Mutating a minibinder against an AsnC/Lrp ligand binding domain

An exposed strand poses a mixed chemical problem: its backbone offers hydrogen bonds, while the side chains around it range from oily to charged. Here such a strand lay beside a helix in the target, an AsnC/Lrp ligand binding domain-containing transcription regulator from unclassified Candidatus Altiarchaeales. All structures and binding outcomes below were computed, not measured.

Target sequence: MSEQLDEIDRELINQLQNNPEIDIEELRDIINHNLNRRLSISTIYHRKNKLLDNKILRSEYAPDYLKINKATLCFIALKFEGHEENIFQQLREMNNVMEVHAVGGQYDAFLKVRGRDIHEIADLVFQIRTDYPIVKTTEIFFVLKTEKETLSIGI

Starting binder, 86 residues: SAEAIRKIFAKIKKRFPGVQLLTQKEADEILKSEASKGKIFFRLGIEIDGEPSVVQVPFEDLKNMSKEQRKEFIDLLGQLLEEMKQ

Backbone model:
Amino acid sequence: MSEQLDEIDRELINQLQNNPEIDIEELRDIINHNLNRRLSISTIYHRKNKLLDNKILRSEYAPDYLKINKATLCFIALKFEGHEENIFQQLREMNNVMEVHAVGGQYDAFLKVRGRDIHEIADLVFQIRTDYPIVKTTEIFFVLKTEKETLSIGI
Amino acid sequence: SAEAIRKIFAKIKKRFPGVQLLTQKEADEILKSEASKGKIFFRLGIEIDGEPSVVQVPFEDLKNMSKEQRKEFIDLLGQLLEEMKQ
Repeated sequence: MSEQLDEIDRELINQLQNNPEIDIEELRDIINHNLNRRLSISTIYHRKNKLLDNKILRSEYAPDYLKINKATLCFIALKFEGHEENIFQQLREMNNVMEVHAVGGQYDAFLKVRGRDIHEIADLVFQIRTDYPIVKTTEIFFVLKTEKETLSIGI
Repeated sequence: SAEAIRKIFAKIKKRFPGVQLLTQKEADEILKSEASKGKIFFRLGIEIDGEPSVVQVPFEDLKNMSKEQRKEFIDLLGQLLEEMKQ
């Protein structure tokens, strides 16, 4: 069982999600202020590295999707009939597919997908339907406006 | 507007008569129906007057379209999406 996150870990996780490129001195100062502590830079550095080494935090670049011509966002619900051993593996390998979720309810899988425009999305769906006959139904939910999209979560 | 969306769908229906406009409830019932278990559908979720709806077509209809017809169909769906954004 992993060690529990303490107050320093929680503050680090929150601050690093807010500003991943924060200077270590500023990070220390914020944490010391918020927790009423007097932690050294060495302590902050060690605790940050422990979070990273234990894979509690990870870093990824997220592009500006408009600038890379992938601004069209949709969610695709899939309904299967039967079982295809490799369907989820195949979905995970598709470049336009950013998330693949097995879900409960009327559909069996839920995908987050980005593309250039509706044609690229339609081509992907047609390819899925053609290559995997067990996909009984696809329903495409185009995002008309994103009000919030983040990997961050406060603790 | 809802009127503009209905006009675009009427054009879709005239050009592609196999296309259906369903309430979300009707679409859900088709998914559950034993008669539809062997049928394969392409669906696009939309909203009309604040109500969720589904544009649906049998996948066989899409497969039987020429490349040009399918492009035209998708272009018309794109017009629906642009109208929904306004």

In the starting model, the binder's second strand paired with the target's strand around T138 and I140, and its third and fourth helices rested against the target's helix from I118 to R129. Each round was compared with the baseline, the best design up to that point.

Round 1. The K37H variant was predicted to bind about as well as the baseline. This binder loop lysine had only grazed target E81, and histidine made no lasting contact, so there was probably little to lose. The mutation was not kept.

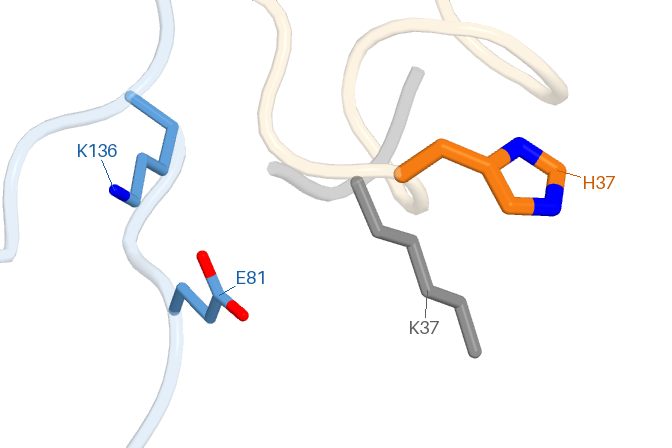
K37H near target E81 and K136, with the old side chain gray, the new one orange and target residues blue, as in all close-ups. Each close-up shows one of several predicted models, with close polar atoms joined by dashes; the discussion ignores those that don't recur across predictions.

Round 2. Taken on its own, L81H appeared to disfavor predicted binding severely and was dropped. The leucine, in the binder's fourth helix, had rested against target I118 and F142. The variant could not be placed reliably, but a polar ring plausibly suits these oily neighbors poorly.

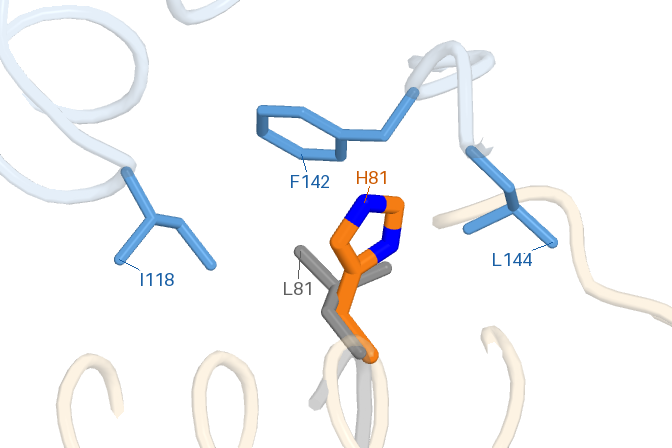
L81H laid onto the earlier design's pose, with target I118, F142 and L144.

Round 3. With D28F+G45P, the binder's modelled hold loosened, and the baseline stood. Binder D28, in the second helix, had only brushed target Q106, whereas G45 had formed backbone hydrogen bonding with target I140. Proline lacks the amide hydrogen used in strand pairing, making it a suspect, but the variant's pose was uncertain and neither mutation was tested alone.

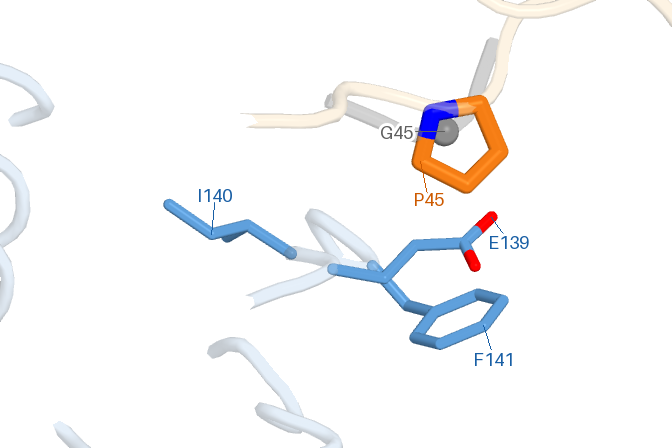
G45P beside target E139, I140 and F141.

Round 4. Basically, Q24R pushed predicted binding upward, and it entered the baseline. The glutamine, in the binder's second helix, had hardly reached target E139. Arginine, longer and positively charged, formed a salt bridge with it, the likely source of the gain. Binder V54 also came to rest against E139.

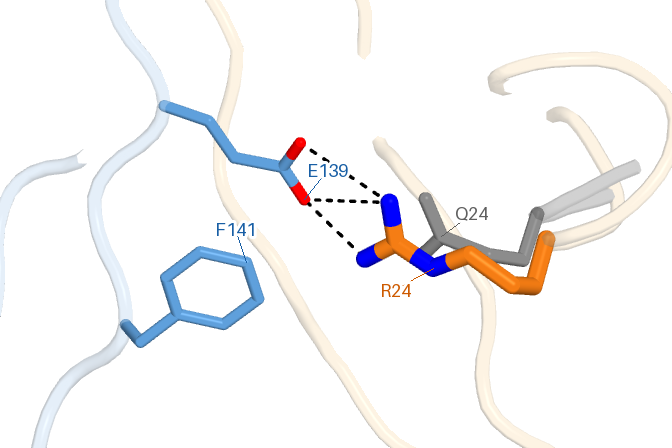
Q24R with target E139 and F141.

Round 5. The R43Q variant was expected to bind less avidly than the baseline and was set aside. From the binder's pairing strand, R43 had hydrogen-bonded to target Y107 and formed its own salt bridge with E139. Glutamine preserved the backbone pairing and hydrogen-bonded to E139, but lost the charge pair and the Y107 bond. Binder L31 also left target K79 and Y107, suggesting that the arginine helped seat the neighboring helix.

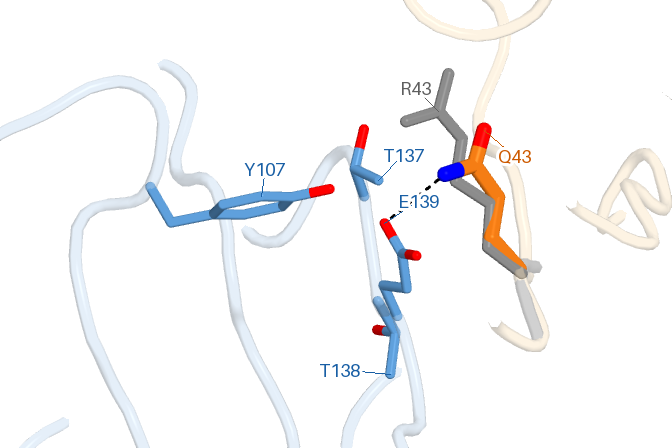
R43Q with target Y107, T137, T138 and E139.

Round 6. By itself, F41M appeared binding-neutral in the model and was not adopted. Both residues paired this binder strand with target K136 and T138 through the backbone, which may explain the tolerance. Methionine added packing against target T137 and a backbone hydrogen bond to R129, without evident benefit.

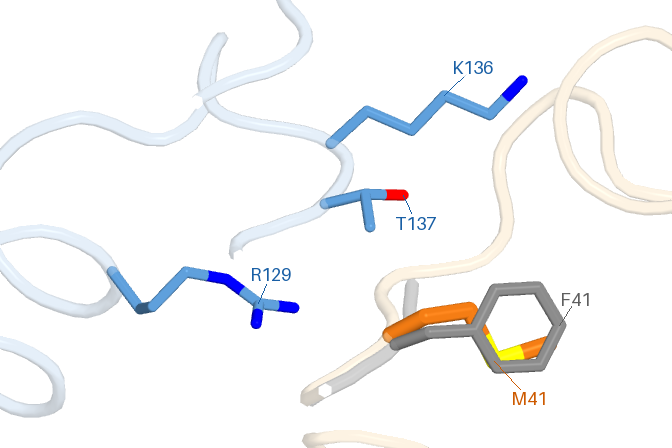
F41M with target R129, K136 and T137.

Round 7. With L44M+S66T, the predicted hold tightened, and both mutations joined the baseline. On the binder's pairing strand, L44 had touched target I140 and F142, while methionine touched only F142. Loop position 66 made no lasting target contact before or after. The contacts did not explain the gain, and neither mutation could be credited separately.

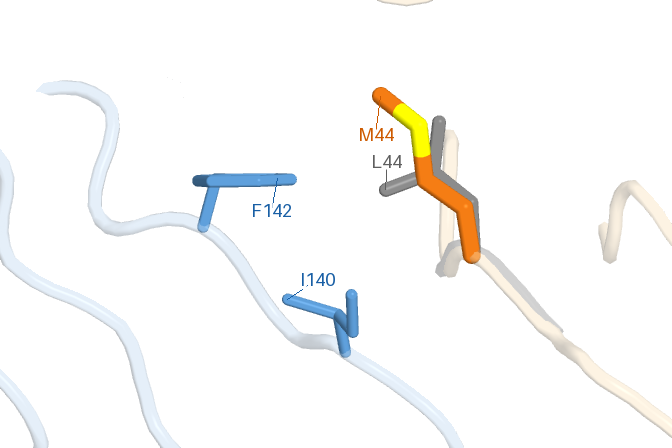
L44M with target I140 and F142.

Round 8. R43Q, tried on the updated baseline, pushed computed binding sharply downward and was discarded. Glutamine again gave up the salt bridge with target E139 and the hydrogen bond to Y107. Binder L31 lost target K79, Q106 and Y107. A neutral hydrogen bond to E139 seemed a poor substitute for arginine's charge and reach.

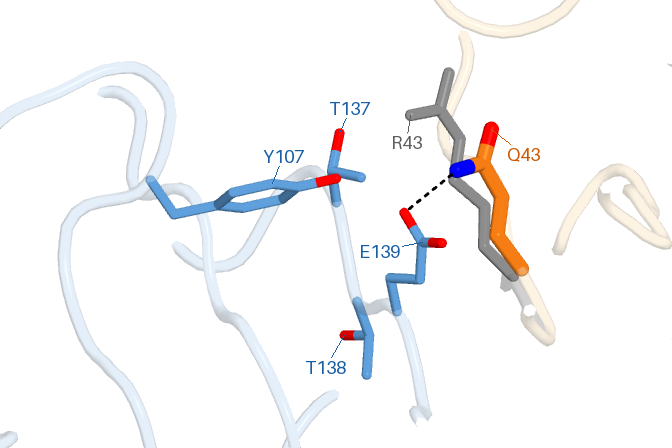
R43Q on the updated baseline, with target Y107, T137, T138 and E139.

Round 9. The L62I+I74Y variant was predicted to bind far less avidly than the baseline, which remained in place. Position 62, in the binder's third helix, touched target F126 with either side chain. In the fourth helix, I74 had nestled against target I118, H119 and A122, but tyrosine lost I118, and contacts shifted around binder I40. The larger ring may have fitted badly, although L62I could have contributed.

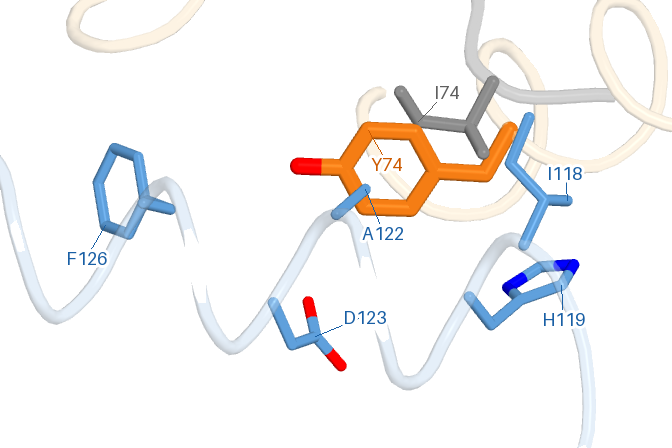
I74Y with target I118, H119, A122, D123 and F126.

Round 10. Taken alone, R43I appeared to disfavor modelled binding and was not retained. Isoleucine kept the strand pairing and the packing against target T137 and E139, but could supply neither the salt bridge nor the Y107 hydrogen bond. As with glutamine, binder L31 lost target K79 and Y107. Packing alone apparently could not replace arginine's polar tip.

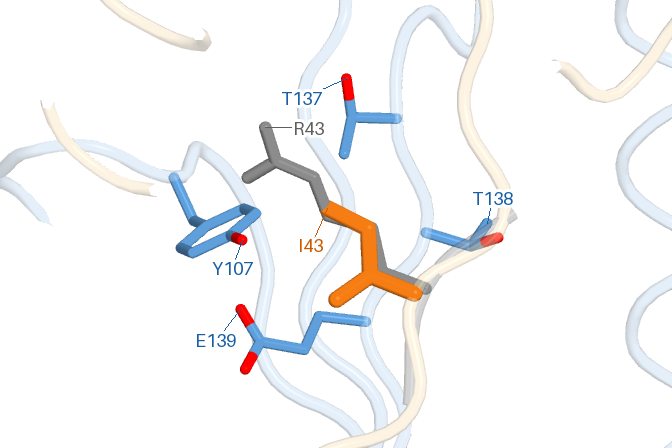
R43I with target Y107, T137, T138 and E139.

Round 11. With E47L, the computed hold tightened, giving a new baseline. The glutamate, on the binder's pairing strand, had made no lasting target contact, and leucine only grazed target L144. Elsewhere, binder F59 gained packing against target V125 and T138, and binder F41 gained a backbone hydrogen bond to T137. Removing a charge near an oily residue may have helped, but the effect could have been largely indirect.

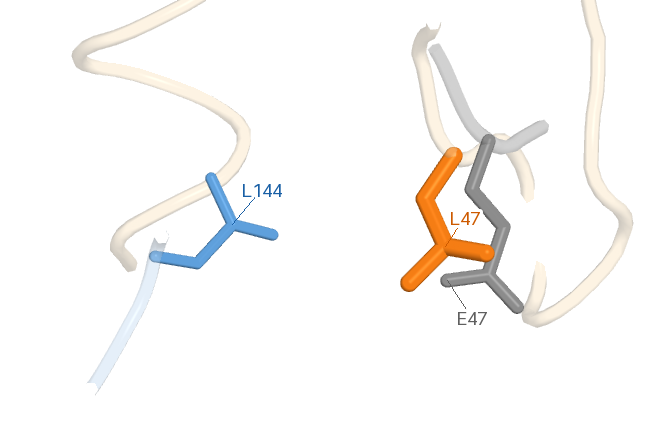
E47L near target L144.

Round 12. In essence, K71Q moved predicted binding nowhere, so the lysine stayed. In the binder's fourth helix, it had skimmed target H119. Glutamine lay against that histidine, but this added contact seemed to be worth little.

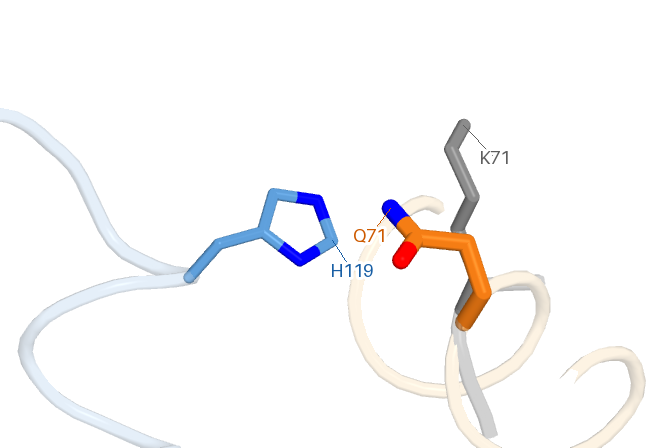
K71Q beside target H119.

Round 13. The L81P variant was expected to bind much less avidly than the baseline and was dropped. Proline still touched target F142, as leucine had, yet binder R43 lost its salt bridge with E139 and binder F59 left V125 and T138. Proline may have distorted the fourth helix. Together with L81H, this suggested that the position needed a residue both nonpolar and comfortable in a helix.

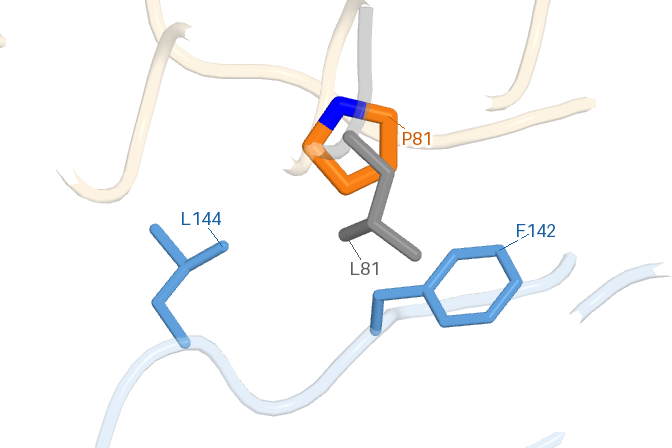
L81P with target F142 and L144.

Round 14. On its own, F59H appeared neutral for predicted binding and was not carried forward. The phenylalanine, in the binder's third helix, had lain against target V125, F126, R129 and T138. Histidine exchanged that packing for a hydrogen bond to R129, perhaps an even trade where oily and polar groups meet.

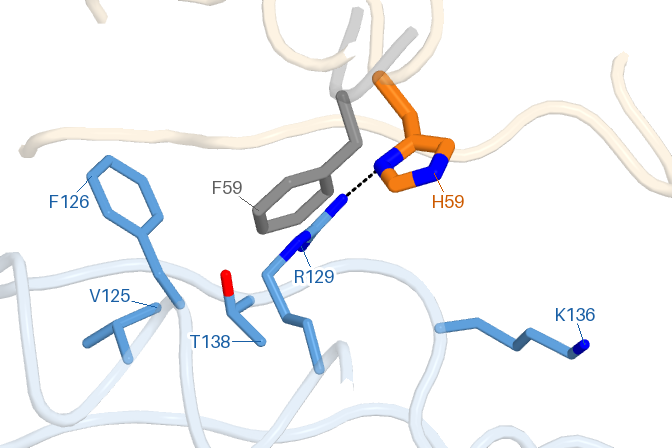
F59H with target V125, F126, R129, K136 and T138.

Round 15. With K71A+I74E, the modelled hold loosened, and the baseline stood. Binder position 71 only skimmed target H119 either way. Glutamate at binder position 74 hydrogen-bonded to H119, but lost I118 and brought its negative charge close to target D123. Repulsion and lost packing were plausible causes, though the two mutations were not separated.

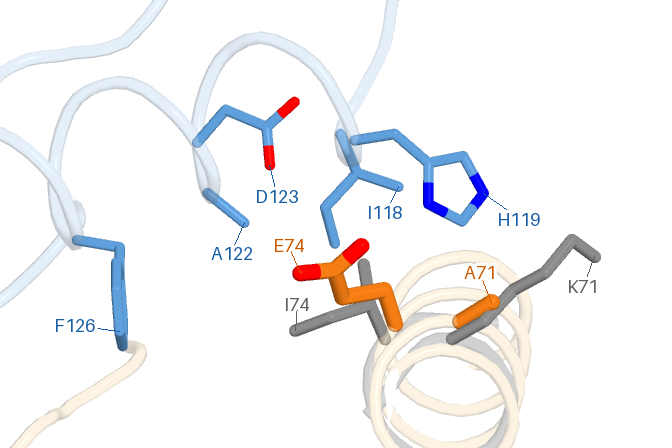
K71A+I74E with target I118, H119, A122, D123 and F126.

The best design was the baseline reached in round 11, carrying Q24R+L44M+E47L+S66T. It was predicted to bind far better than the start, with a confidently modelled interface.

Final binder: SAEAIRKIFAKIKKRFPGVQLLTRKEADEILKSEASKGKIFFRMGILIDGEPSVVQVPFEDLKNMTKEQRKEFIDLLGQLLEEMKQ

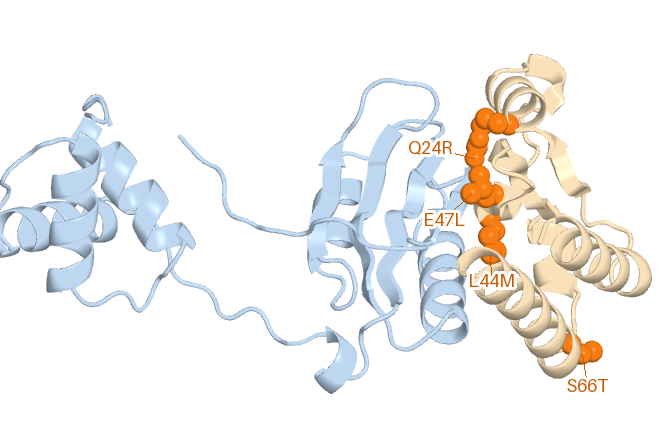
The final complex, with the target pale blue, the binder pale orange and side chains that differ from the start as orange spheres.

For this target, the predictions favored an intact pairing strand at binder positions 41 to 45, with arginines at 24 and 43 meeting target E139 and R43 also bonding to Y107. They favored nonpolar side chains along the rest of the interface: binder L81 against target F142, L47 near L144, and probably I74 against I118 and A122. Binder M44 also faced target F142, although its gain came only together with T66. Positions 37, 41, 59 and 71 tolerated the substitutions tried.

The predictions argued against glutamine or isoleucine at binder position 43, and histidine or proline at 81. Less certainly, because these came in pairs of mutations, they argued against proline at 45 and a bulky ring or negative charge at 74.